Designing a nanobody against a hemerythrin-like protein

The target is a hemerythrin-like domain-containing protein from Fibrobacter sp., with this sequence: MDDVAHYQLGIDEMDVQHQYLFKLFDSLERGTTVSNSTAMKNVLAEIERFLNFHLHAEEYLMRIYEFPGFAVHQSDHENAVTKFLQFLDDFDAGRLNPAALRIFLTGWLMEHSRQSDSLYAVYIKKKREEVFNSAVS

Our starting nanobody, numbered sequentially along its chain, is: DVQLVESGGGLVQPGGSLRLSCAASESISDFRFLAWYRQGPGEQRELVAVIYASGGTYYADSVKGRFTISRDNAKNMVYLLMSNLRPEDTAVYYCNRGRLGPWGQGTQVTVSS

Every structure and every effect on binding here is a computer prediction, not a measurement.

The first mutant changes the starting nanobody, our parent, by Y58→K and G101→S, and it scores below that parent. In CDR2, Y58 rests on the target's T82 and hydrogen-bonds to Q86. Lysine still touches T82 but bonds to N79 instead, and the binder's R32 and Y52 each lose some contact. Position 101 contributes little in either form. We keep the parent.

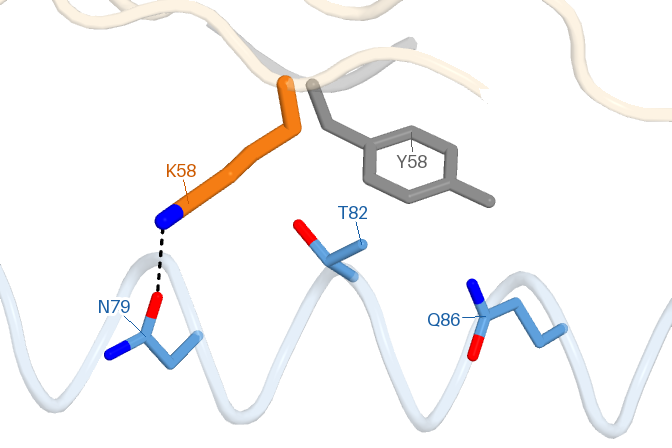
Y58→K beside target N79, T82 and Q86, with the old side chain in gray, the new one in orange and target residues in blue. In every panel, a dashed line is a polar contact in that particular model; a bond that most other predictions lack is treated as absent in the text.

Next comes R32→Q, in CDR1, and predicted affinity falls sharply. The arginine lies against the target's N52, L55 and H56 and forms a salt bridge with E59. With glutamine, the nanobody can no longer be placed reliably on the target. A shorter, neutral side chain presumably gives up an anchor that this parent needs.

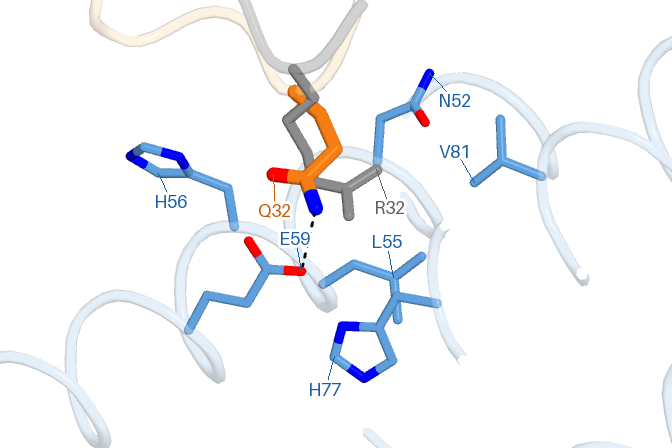
R32→Q among target N52, L55, H56 and E59.

In CDR3, the pair G98→V and R99→E scores far below the parent. G98 only grazes the target's E48, but R99 makes salt bridges with its D89 and D92. The mutant has no convincing binding mode to inspect. Repulsion between the new glutamate and those aspartates is a likely cause, though valine could also distort the loop.

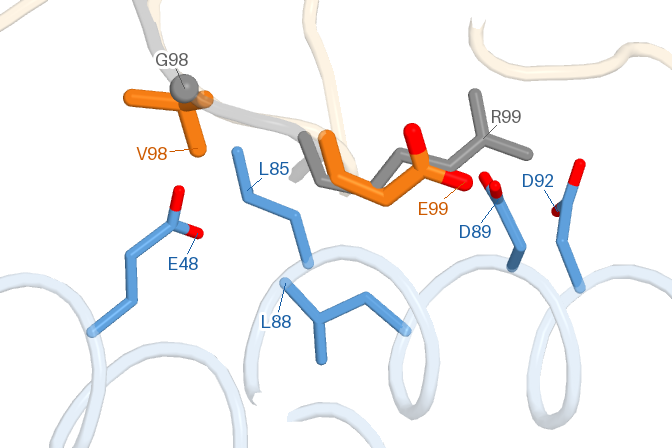
R99→E and G98→V near target E48, L88, D89 and D92.

With F33→Y and G56→S, predicted affinity rises. The ring at 33 stays against the target's V81 and L85, and its new hydroxyl hydrogen-bonds to E48. Serine 56 bonds to the target's E78, which glycine hardly reached. Each change offers a hydroxyl to a carboxylate, so either could be responsible. This mutant becomes the parent.

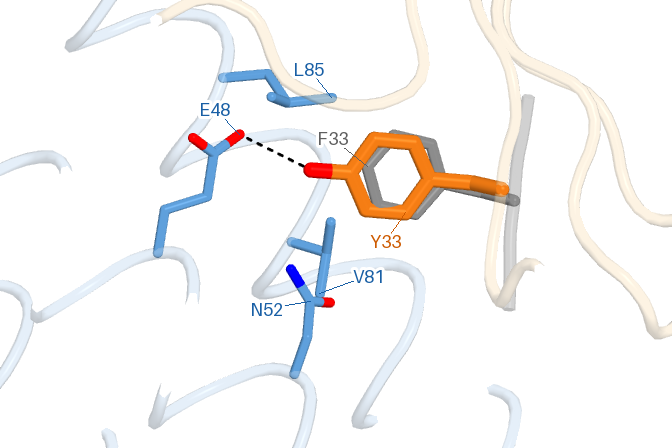
F33→Y with target E48, N52, V81 and L85.

Now take Y58→F with R99→I, which scores below the new parent. Phenylalanine keeps the contact with target T82 but has no hydroxyl for Q86. Isoleucine still touches target L88, while the salt bridges to D89 and D92 and the backbone hydrogen bond to E48 disappear. Packing alone apparently does not make up for these polar contacts.

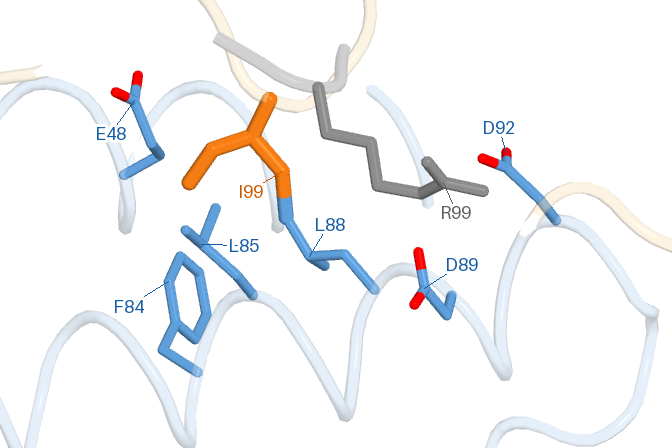
R99→I facing target E48, L88, D89 and D92.

Changing two CDR1 neighbors, R32→Y and Y33→D, brings a large fall in predicted affinity. No trustworthy complex emerges, so we can only reason from the parent. Aspartate would remove the ring covering the target's V81 and L85 and put a negative charge near E48. The salt bridge from 32 goes too, and this mutant cannot separate the effects.

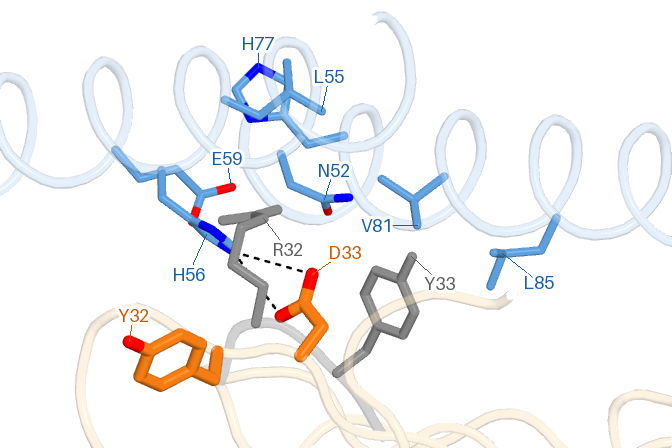
R32→Y and Y33→D beside target L55, H56, E59, V81 and L85.

The mutant carrying R32→S and Y52→N scores far below the parent. Serine keeps none of the arginine's contacts. In CDR2, Y52 lies on the target's E78 and V81 and hydrogen-bonds to T82 and the helix backbone, whereas asparagine merely touches E78. The binder's Y58 also loses its bond to target Q86. Both replacements seem too small to do the same work.

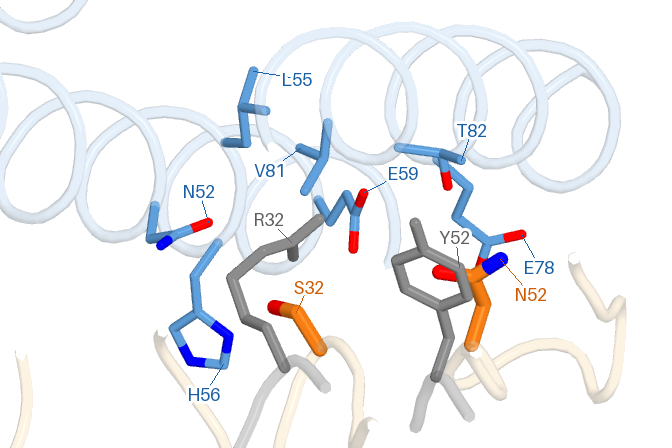
Y52→N and R32→S with target H56, E59, E78, V81 and T82.

What about Y33→F with Y58→F? Predicted affinity stays about level, and we keep the parent. Both rings hold their packing, while the hydrogen bonds to target E48 and Q86 vanish. These two hydroxyls therefore look dispensable. That suggests S56 mattered in the earlier gain, and that R99→I was the costly change when paired with Y58→F.

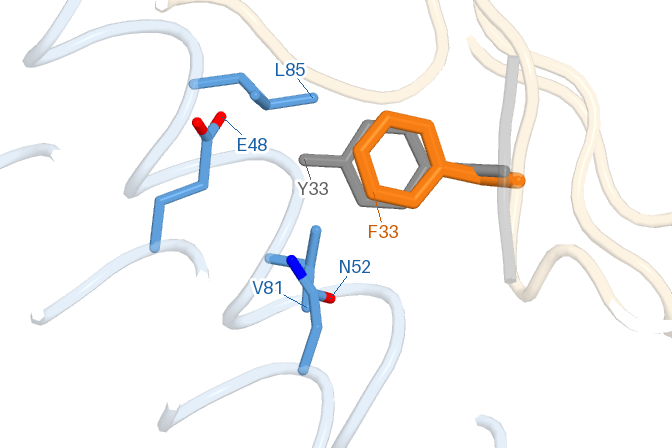
Y33→F near target E48, N52, V81 and L85.

Combine Y33→D with G98→Y, and predicted affinity falls steeply. The nanobody finds no dependable placement. Both mutants with aspartate at 33 have now fared badly, consistent with an acid being unwelcome by the target's V81, L85 and E48. Still, a bulky tyrosine in place of glycine could be disruptive by itself.

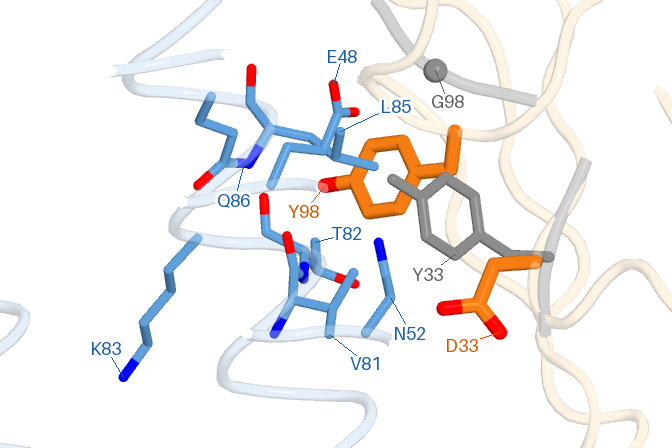
Y33→D and G98→Y laid onto the parent's pose, near target E48, V81 and L85.

The pairing of R32→Y with A53→N scores above the parent and replaces it. Tyrosine lies against the target's L55, H56 and E59, and a hydrogen bond to E59 succeeds the salt bridge. Position 53 makes no lasting contact before or after, so the ring is the more visible explanation, though an indirect effect of N53 remains possible. Since Y32 is acceptable here, suspicion about the earlier CDR1 pair shifts further toward D33.

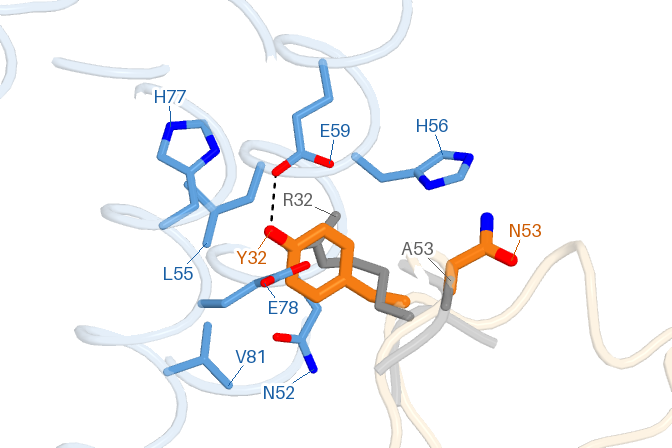
R32→Y and A53→N with target L55, H56, E59 and E78.

A single change in CDR3, L100→F, raises predicted affinity. Leucine sits among the target's K41, L44, A45 and L88, with a backbone hydrogen bond to E48. Phenylalanine keeps all of that and also presses against E48 and F91, probably filling this largely nonpolar patch more completely. Elsewhere, binder V50 meets target L85 and binder R99 bonds to the backbone of target L88, while Y33 loses its bond to target E48. We carry F100 forward.

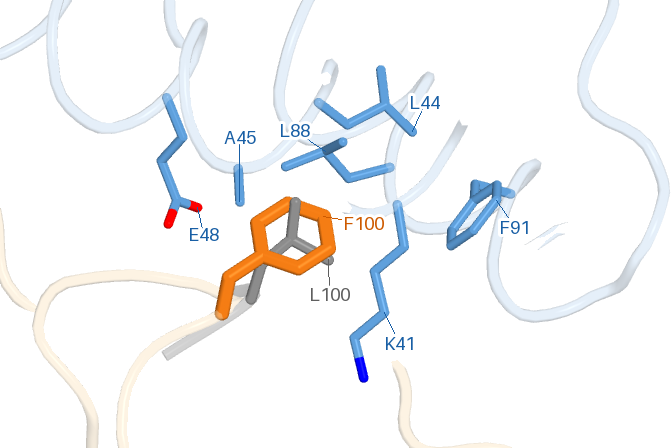
L100→F among target K41, L44, A45, E48, L88 and F91.

Back in CDR1, Y32→L with Y33→L scores about the same as the parent, which stays. L32 touches only the target's N52, and L33 scarcely reaches V81 and L85. The contacts do not explain why so much lost packing costs so little. Perhaps the interface, now with F100, depends less on this loop.

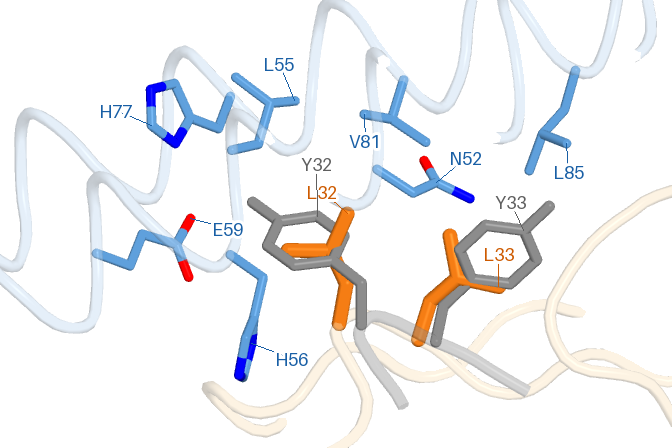
Y32→L and Y33→L beside target N52, H56, E59, V81 and L85.

At the same positions, Y32→Q and Y33→R leave predicted affinity essentially unchanged, and the parent stands. Glutamine retains only the contact with target H56. Arginine lays its long chain over the target's V81 and L85, forms a salt bridge with E48 and hydrogen-bonds to N52. Recall that glutamine at 32 was very costly in the starting design. Here R33, or the changes accumulated since, may compensate.

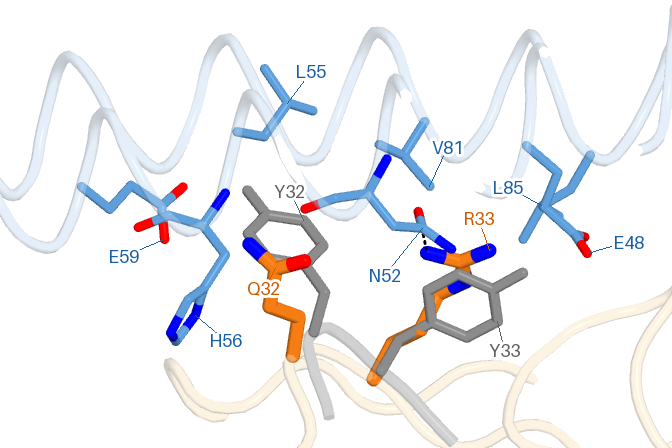
Y32→Q and Y33→R with target E48, N52, H56, V81 and L85.

The mutant with D30→N and R99→K scores roughly level with the parent and is not adopted. Position 30 has next to no contact either way. Lysine preserves the backbone bond to target E48, the packing against L88 and the salt bridge with D92, but gives up D89. A long, positive side chain seems sufficient here.

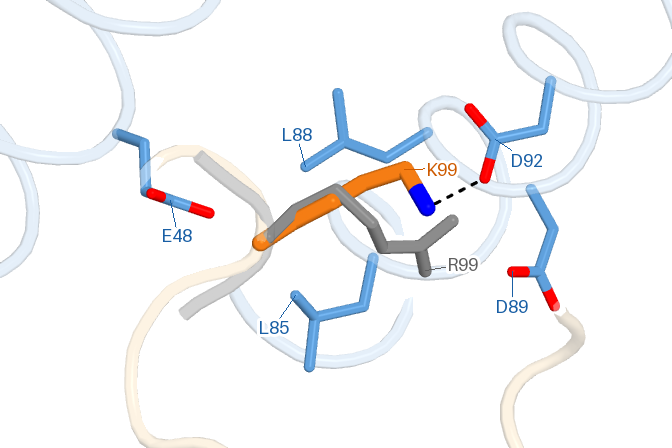
R99→K facing target E48, L88, D89 and D92.

With Y58→K and F100→H, predicted affinity falls. Lysine again trades the target's Q86 for N79. Histidine hydrogen-bonds to target E48 but loses K41 and F91, as might be expected of a smaller, more polar ring. K58 has appeared in a lower-scoring mutant before, so we cannot assign the loss to histidine alone.

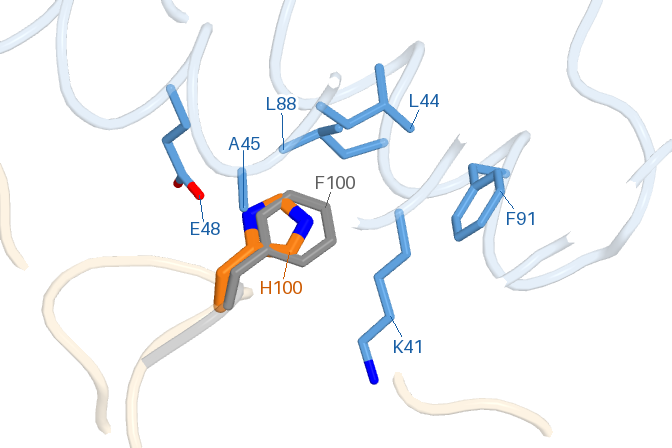
F100→H among target K41, L44, A45, E48, L88 and F91.

The best design is therefore the parent we now hold, carrying R32→Y, F33→Y, A53→N, G56→S and L100→F. It scores far above the start, its interface is confidently predicted, and its sequence is: DVQLVESGGGLVQPGGSLRLSCAASESISDFYYLAWYRQGPGEQRELVAVIYNSGSTYYADSVKGRFTISRDNAKNMVYLLMSNLRPEDTAVYYCNRGRFGPWGQGTQVTVSS

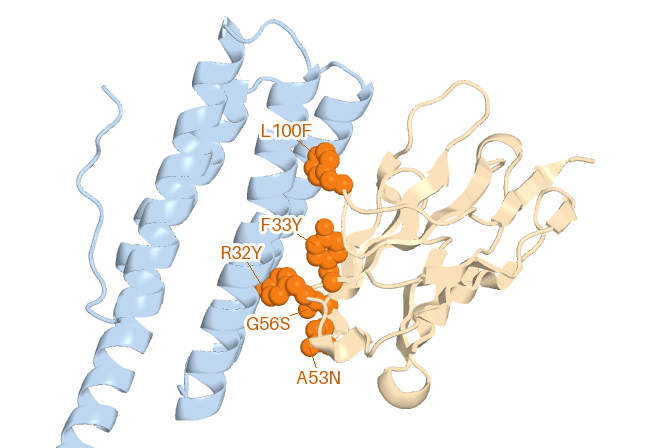
The whole final complex, with the target pale blue, the binder pale orange and side chains that differ from the start as orange spheres.

So what does this target want? Its helices present nonpolar patches bordered by acidic residues. The predictions favor a large hydrophobic ring at binder position 100, reaching the target's L44, A45, L88 and F91, and this is the one gain traced to a single change. Next door at 99, they favor arginine or lysine facing the target's D89 and D92. In CDR2, the favored designs keep tyrosine at 52 and an aromatic ring at 58 around target T82, with serines at 54 and 56 bonding to target E78.

CDR1 depends more on context. Tyrosines at 32 and 33 cover the target's L55, H56, V81 and L85, yet leucines, or glutamine with arginine, score comparably once the other changes are in place. The predictions argue against acids at 33 or 99, lysine at 58, shrinking 32 and 52 together, and bulk at 98. Each of those warnings comes from paired changes, so treat them as inferences.